The target is a GGDEF domain-containing protein from Brotaphodocola catenula.

Target sequence: MKQEKLRQRARMDSLTGLLNVGAGKRRVEKLLEAQKQRMSGYNALFLMDIDDFKKINDTMGHKKGDEMIQCFVRVLKRTFRAEDVIYRMGGDEFAVFVERLQMPDLNMDTILRRLRAHIEEARREFPFLSVSTGAYLTNGFHTYDEYYVEADRALYETKKKGKNHDTIHKSTEGADHR

Starting binder sequence: SALEKFKDMKKQFEEMIKDLQNMRKEGADPKDIEKMKKRIYDLGKYMEKYIEKHNLDVDFKLKDYAGLID

Folding the sequences together gives this model.
């Protein structure tokens, strides 16, 4: 086995071909560090869970659960750009980091509308596919941990409100006093 | 304000802990319990860093909740 294939397996999730959580975090951290050298813009971290995934596995079998995961990965790849960082957190959890949003409110609305449209199309094959999203949108420099915790707080809020929808937390920096 | 955001985080943090207890009472899947524990600890650690970053005068120590989380 070539050294390059071993390095790919250390960074990649075998079921989906996405970056694994470690590689995804490192990629985002590199992007955030590069932004320190230039003027900061709007970025967003999306955290997404497939709702009730354990029940799906228990009811329909592990093979069907894996197929649903792969289906959702196709949804993500159709929704997000090639330069976006898409990675699997583990199990039924996924993350996407989007940098340098030029029209952040419109960008987020457009992304989430496309995500929901592609999920609905995927439901023709997997009628029980249900996805909860939490996102953190902010300008200025923030660490990965700040993006992660705020996106996770938003995801928790989604799950408290009944799952299968999206919550965005936004940071107003600098000028939020007026 | 930084204090108001901290209070919002603490409210959610305590809600998560209550949800963890309910999950245990209802026999939730061990993987879901571990995921909730991690979520609570991640938020708690962030809250301690937030206190330090903004020099907040609040009484919060994550370790004081360990008996409820662990």
């Amino acid at each position: 086995m070539k050294q390059e294939k071993l390095r790919q397996r250390a960074r990649m999730d075998s079921l989906t071909g996405l970056l694994n959580v470690g590689a995804g975090k490192r990629r985002v951290e590199k992007l955030l560090e590069a932004q320190k050298q230039r003027m900061s813009g709007y970025n967003a971290l999306f955290l997404m869970d497939i709702d009730d995934f354990k029940k799906i596995n228990d009811t329909m079998g592990h093979k069907k659960g894996d197929e649903m995961i792969q289906c959702f990965v196709r949804v993500l790849k159709r929704t997000f750009r090639a330069e976006d960082v898409i990675y699997r957190m583990g199990g039924d959890e996924f993350a996407v980091f989007v940098e340098r949003l030029q029209m952040p409110d419109l960008n987020m609305d457009t992304i989430l509308r496309r995500l929901r449209a592609h999920i609905e199309e995927a439901r023709r094959e997997f009628p029980f596919l249900s996805v909860s999203t939490g996102a953190y949108l902010t300008n200025g420099f923030h660490t990965y941990d700040e993006y992660y915790v705020e996106a996770d707080r938003a995801l928790y809020e989604t799950k408290k409100k009944g799952k299968n929808h999206d919550t965005i937390h936004k940071s107003t920096e600098g000028a939020d006093h007026r | 304000s930084a204090l108001e955001k901290f209070k919002d985080m603490k409210k959610q943090f305590e809600e998560m802990i209550k949800d963890l207890q309910n999950m245990r009472k209802e026999g939730a899947d061990p993987k879901d319990i571990e995921k909730m524990k991690k979520r609570i600890y991640d938020l708690g650690k962030y809250m301690e860093k937030y206190i330090e970053k903004h020099n907040l005068d609040v009484d919060f120590k994550l370790k004081d909740y360990a008996g409820l989380i662990d």

All structures and outcomes here are computed predictions, not measurements, and real binding may differ.

## Round 1: position 19

D to L at position 19, in the binder's first helix, lowered predicted affinity relative to the starting design, the initial template. The aspartate had hydrogen-bonded to target Y156 and formed a salt bridge with target K160. Leucine can do neither, which probably explains why the variant could not be placed reliably on the target.

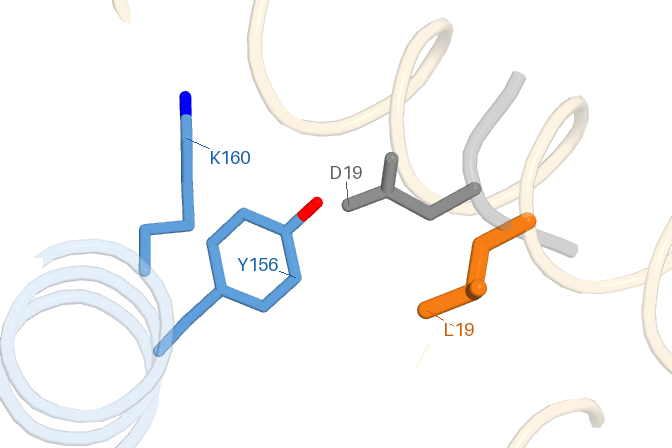
D to L at position 19 near target Y156 and K160, with the old side chain gray, the new one orange and target residues blue. Here and below, any dashes link polar atoms that lie close in one sampled model; the text follows the consensus of the predictions, so the two can differ.

## Round 2: position 42

With D to N at position 42, in the second helix, predicted affinity rose sharply, and the variant became the template. Both side chains only grazed target Y148 and V149, but elsewhere binder K35 gained a salt bridge to target D49, and binder R39 no longer sat close to target K159. Removing a negative charge may also suit a target helix carrying D145, E146 and D152.

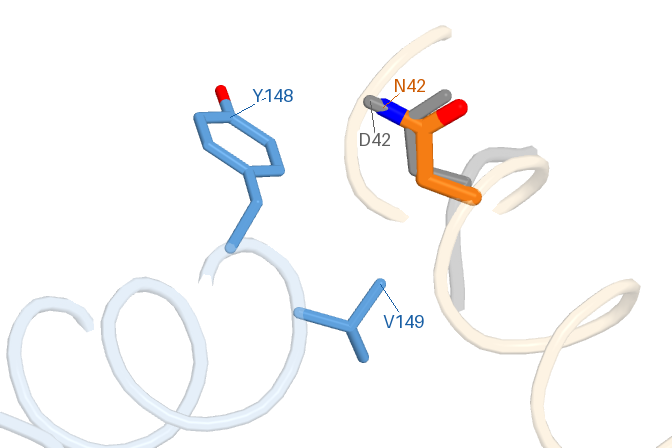
D to N at position 42, with target Y148 and V149.

## Round 3: positions 18 and 55

K to S at position 18, together with N to K at position 55, ranked higher, and both were carried forward. Neither position, in the first helix and a loop respectively, held a lasting contact before or after, and binder E15 actually lost its interactions with target Y156 and K160. The contacts do not explain the gain, and neither mutation can be credited alone.

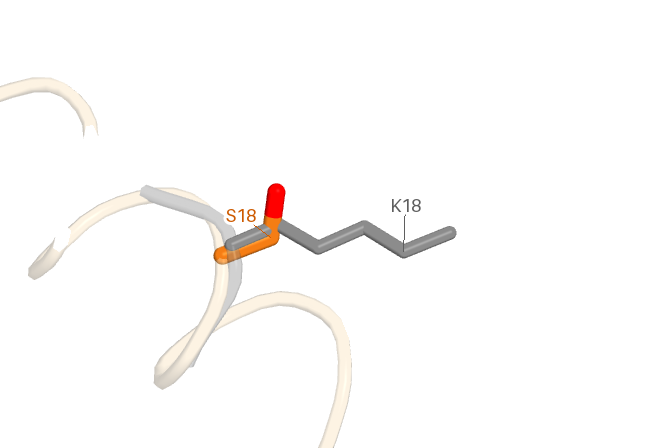
K to S at position 18, with no target residue near enough to draw.

## Round 4: positions 15 and 39

Combining E to D at position 15 with R to E at position 39 was computed to be strongly unfavorable, and left the binding mode uncertain. Binder E15 had only brushed target Y156, whereas R39, in the second helix, lay against target D152 and Y156 and formed a salt bridge with D152. Putting a carboxylate opposite that aspartate is the likelier cause.

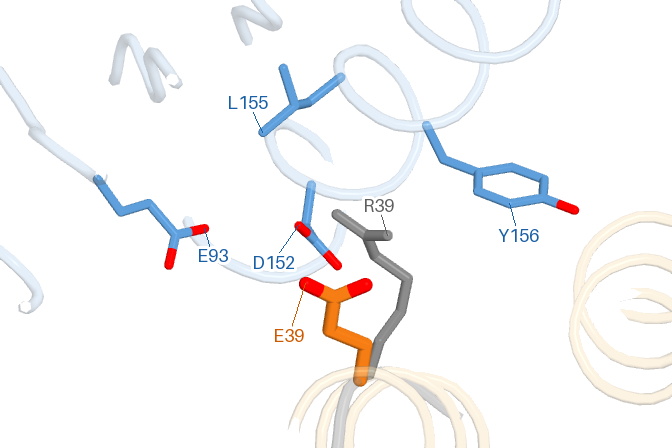
R to E at position 39, laid onto the earlier design's pose, with target E93, D152, L155 and Y156.

## Round 5: position 40

I to V at position 40 had a positive predicted effect and joined the template. This second-helix residue made no persistent target contact in either form. Trimming a methyl group might adjust how the binder's helices fit together, but the interface itself offers no explanation.

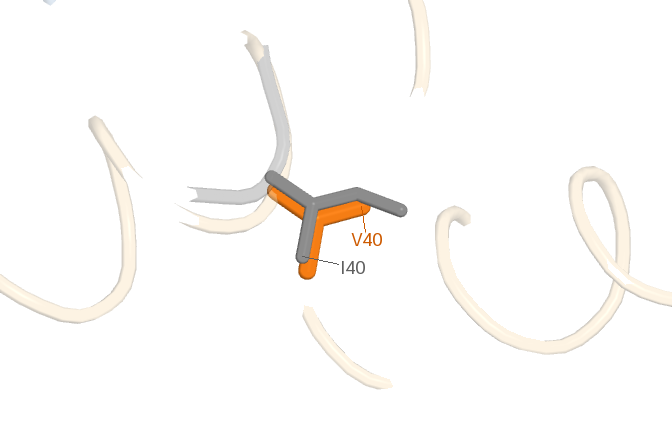
I to V at position 40, with no target residue close enough to show.

## Round 6: positions 8 and 39

D to P at position 8, paired with R to Q at position 39, ranked far lower, with no dependable placement on the target. Binder D8 had formed a salt bridge with target R153; proline lacks that charge and tends to disrupt helices. Glutamine likewise cannot replace the arginine's ionic pairing with target D152. Either mutation could account for the drop.

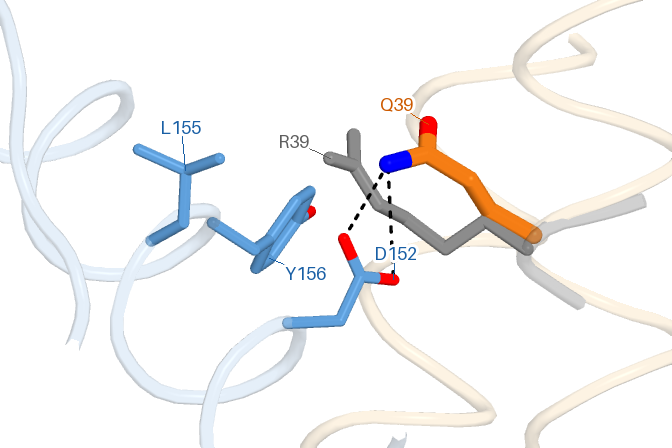
R to Q at position 39, with target D152, L155 and Y156.

## Round 7: position 39

For R to K at position 39, predicted affinity fell steeply. The lysine kept the salt bridge to target D152 and added one to target E93, while binder K35 picked up target D92. What disappeared was the contact with target Y156. Positive charge therefore seems insufficient here: arginine's flat guanidinium group probably matters because it can rest against the tyrosine while pairing with the aspartate.

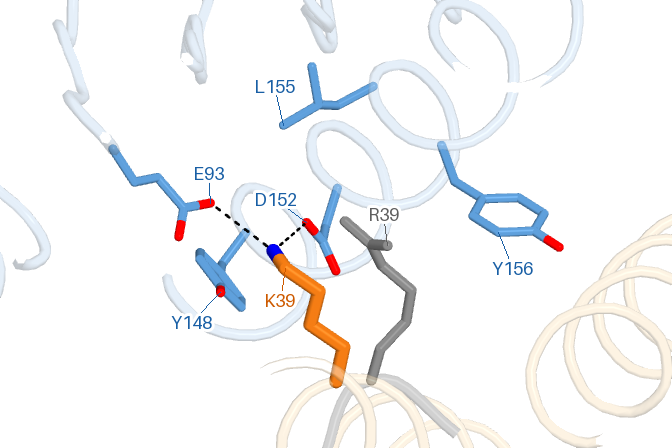
R to K at position 39, with target E93, Y148, D152, L155 and Y156.

## Round 8: positions 12 and 43

The predicted effect of Q to M at position 12 with L to R at position 43 was strongly negative, and the complex was poorly defined. From the first helix, Q12 had hydrogen-bonded to the side chain and backbone of target R153 and nestled against both R153 and Y156. Methionine cannot reproduce those bonds. From the second helix, L43 had also leaned on R153, so an arginine there would bring like charges together. Both may have contributed.

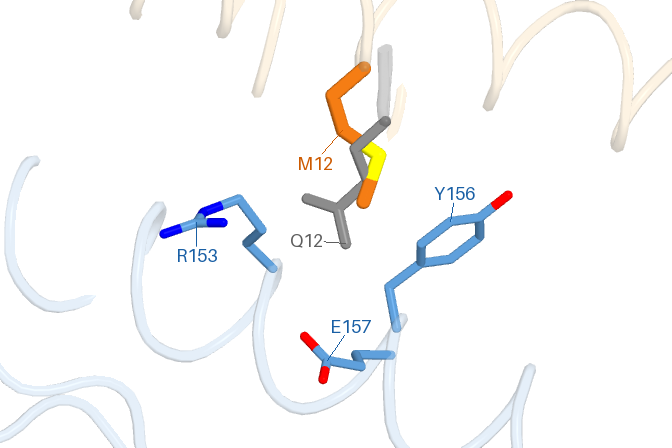
Q to M at position 12, with target R153, Y156 and E157.

## Round 9: positions 19 and 54

D to G at position 19 plus H to Y at position 54 ranked well below the template. Glycine gave up the aspartate's bonds to target Y156 and K160, and it is also a poor helix former. Position 54, in the second helix, stayed out of regular contact. Taken with round 1, this points to the lost carboxylate, although the tyrosine's share is unknown.

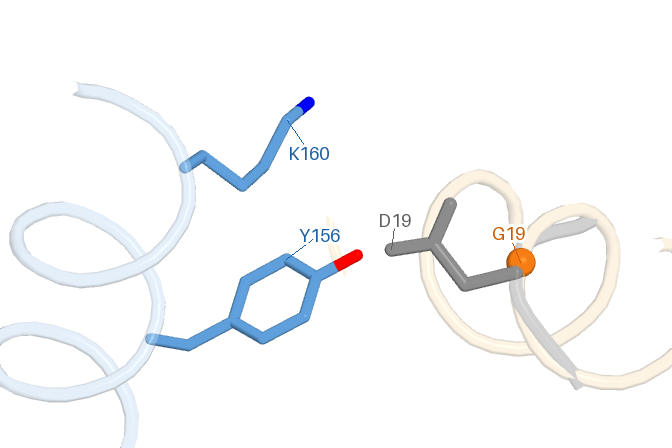
D to G at position 19, with target Y156 and K160.

## Round 10: positions 41 and 43

Y to R at position 41 with L to N at position 43 left predicted affinity essentially unchanged, and the template was kept. Position 41, in the second helix, engaged the target in neither form, while asparagine lay against target R153 as leucine had. The two are similar in length and branching, so shape may count for more than hydrophobicity at position 43, unless the mutations offset each other.

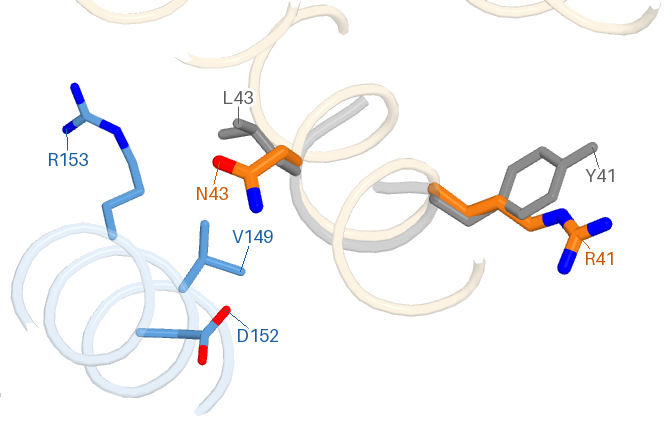
L to N at position 43 and Y to R at position 41, with target V149, D152 and R153.

## Round 11: positions 2 and 46

A to R at position 2 and Y to I at position 46 were together computed to be highly unfavorable. The arginine, at the start of the first helix, made new hydrogen bonds to target D176 and H177, near the chain's end and possibly too mobile to help. In the second helix, isoleucine retained the tyrosine's contacts with target E146 and V149 and reached D145, but lost the hydrogen bond to E146. Binder L43 gained contact with V149, while K5 lost its salt bridge to target E150. The lost polar interactions may have outweighed the additions.

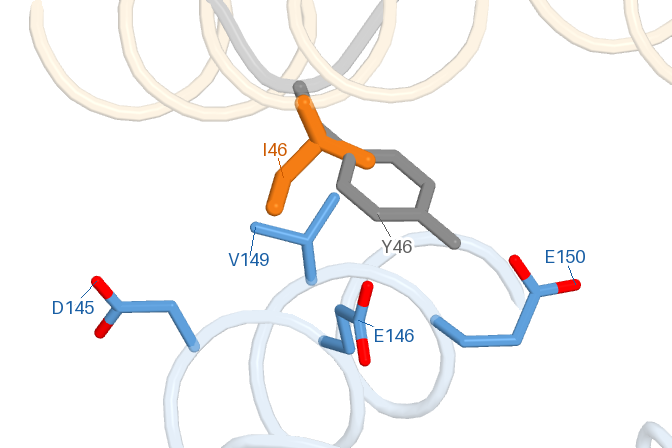
Y to I at position 46, with target D145, E146, V149 and E150.

## Round 12: positions 35 and 46

Predicted affinity dropped heavily with K to F at position 35 and Y to E at position 46, and no clear binding arrangement emerged. Although close to target K159, binder K35 had formed salt bridges from the second helix to target D49 and E93, which phenylalanine cannot do. Glutamate at 46 would put negative charge beside target E146, where the tyrosine had hydrogen-bonded. Both look like poor electrostatic matches.

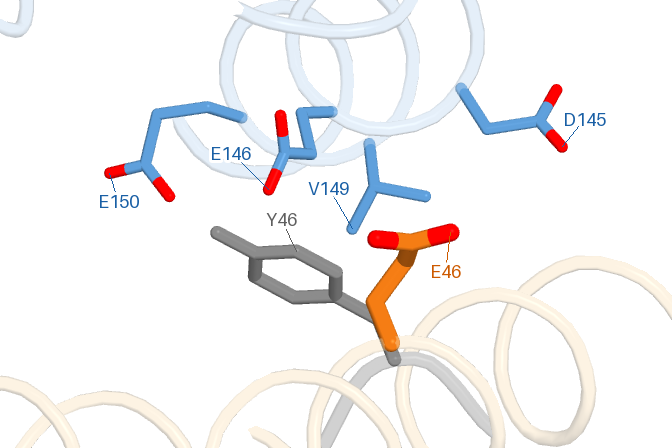
Y to E at position 46, with target D145, E146, V149 and E150.

## Round 13: positions 35 and 42

K to H at position 35, alongside N to I at position 42, ranked lower. The shorter, mostly neutral histidine traded the lysine's salt bridges for a hydrogen bond to target E93. Isoleucine made firmer contact with target Y148 than asparagine had, but binder R39 lost touch with target Y156, echoing round 7. These losses plausibly explain the decline, though the mutations cannot be separated.

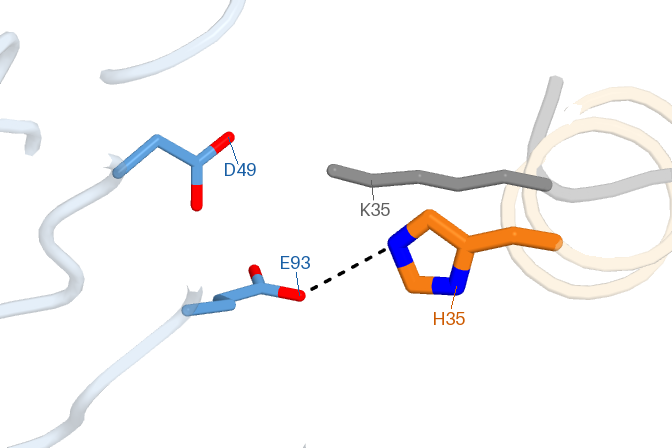
K to H at position 35, with target D49 and E93.

## Round 14: position 16

M to Y at position 16 was computed to be about neutral and was not kept. Both side chains reached from the first helix to rest on target Y156, suggesting that an aromatic ring covers this surface about as well as methionine.

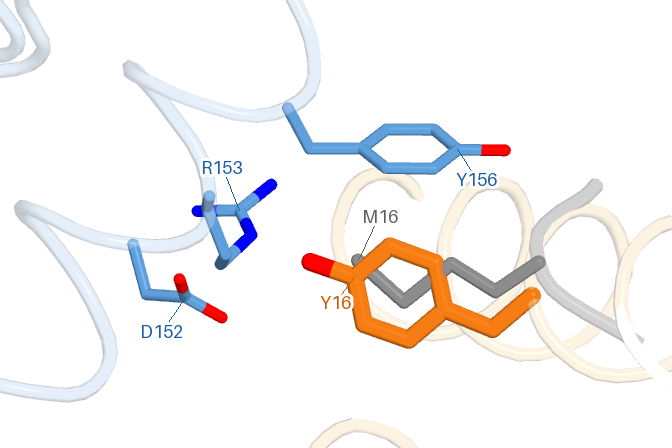
M to Y at position 16, with target D152, R153 and Y156.

## Round 15: position 9

M to W at position 9, in the first helix, had a large negative predicted effect. Tryptophan preserved the methionine's contact with target R153 and added a hydrogen bond to target E150, but binder K5 lost its salt bridge to that same glutamate. The rigid indole may have crowded out the more valuable interaction.

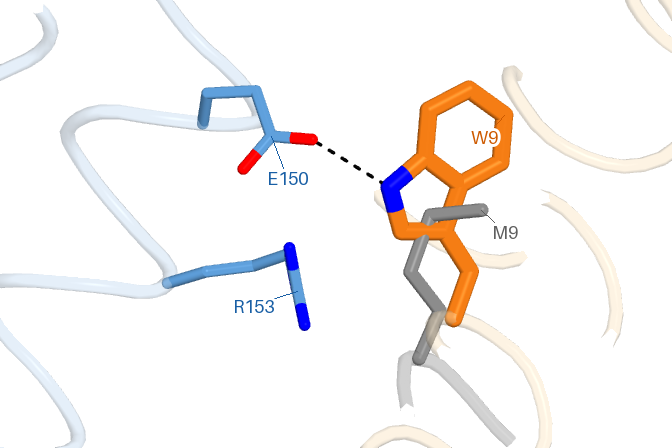
M to W at position 9, with target E150 and R153.

## Round 16: positions 16 and 50

With M to G at position 16 and Y to M at position 50, the design ranked much lower. Glycine left target Y156 almost untouched at this position, and new salt bridges from binder E15 and K35 to target K160 and D92, respectively, did not compensate. Position 16 appears to need bulk, although position 50, in the second helix and without sustained target contact, could have affected the binder's fold.

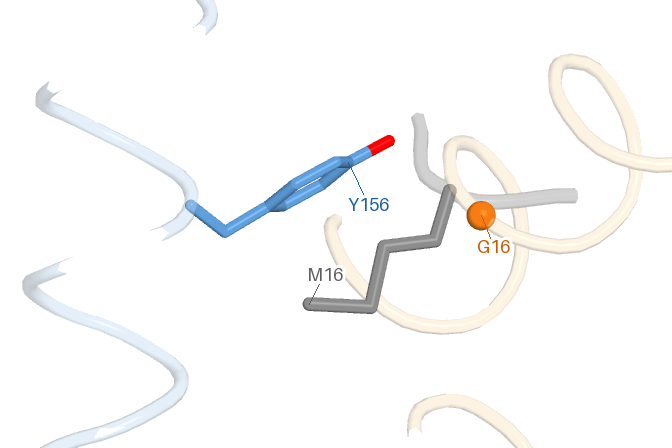
M to G at position 16, with target Y156.

## Round 17: position 43

L to Q at position 43 reduced predicted affinity substantially. Glutamine still lay against target R153, binder E15 gained a salt bridge to target K160, and binder Y46 a hydrogen bond to target E150, so the contacts do not account for the loss. Since the variant carrying asparagine held level and the one carrying arginine did not, extra length may be the problem.

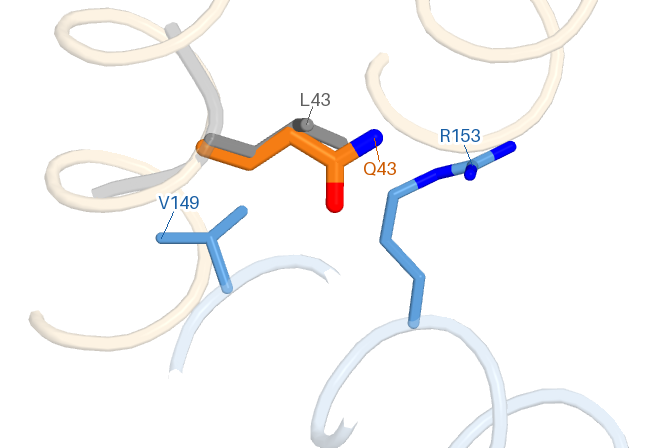
L to Q at position 43, with target V149 and R153.

## The best design and what the target favors

The template from round 5 was best overall, ranking far above the start. It carried K to S at position 18, I to V at 40, D to N at 42 and N to K at 55.

Final binder sequence: SALEKFKDMKKQFEEMISDLQNMRKEGADPKDIEKMKKRVYNLGKYMEKYIEKHKLDVDFKLKDYAGLID

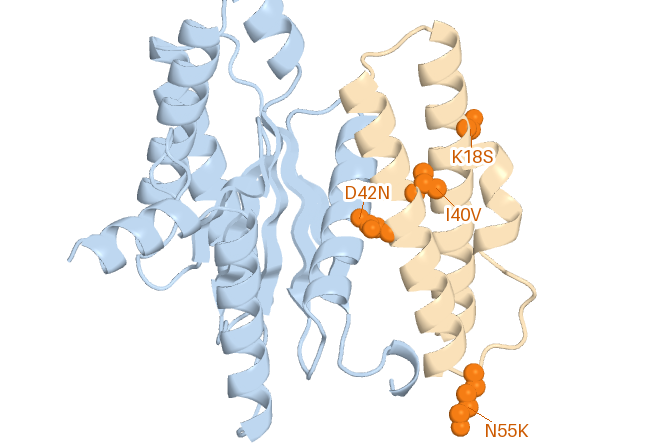
The whole final complex, with the target pale blue, the binder pale orange and side chains that differ from the start as orange spheres.

The predictions favor two binder helices laid against the target's helical stretch from E146 to K160, centered on R153 and Y156. On the binder, they most clearly support arginine at 39, touching target D152 and Y156, and aspartate at 19, facing Y156 and K160. They also favor methionine over tryptophan at 9, a sizeable side chain such as methionine or tyrosine at 16, and leucine, or possibly asparagine, at 43.

Binder D8 and Q12 against target R153, K35 against D49 and E93, and Y46 against E146 and V149 look worth keeping, though each was changed only in combination. So does binder K5, never mutated, whose salt bridge to target E150 vanished in two much lower-ranked variants.

The modelled gains came from the interface's margins and beyond, above all from neutral asparagine at 42. The predictions argue against like charges facing each other, glycine or proline at helical contact positions, and trading an established interaction for extra contacts.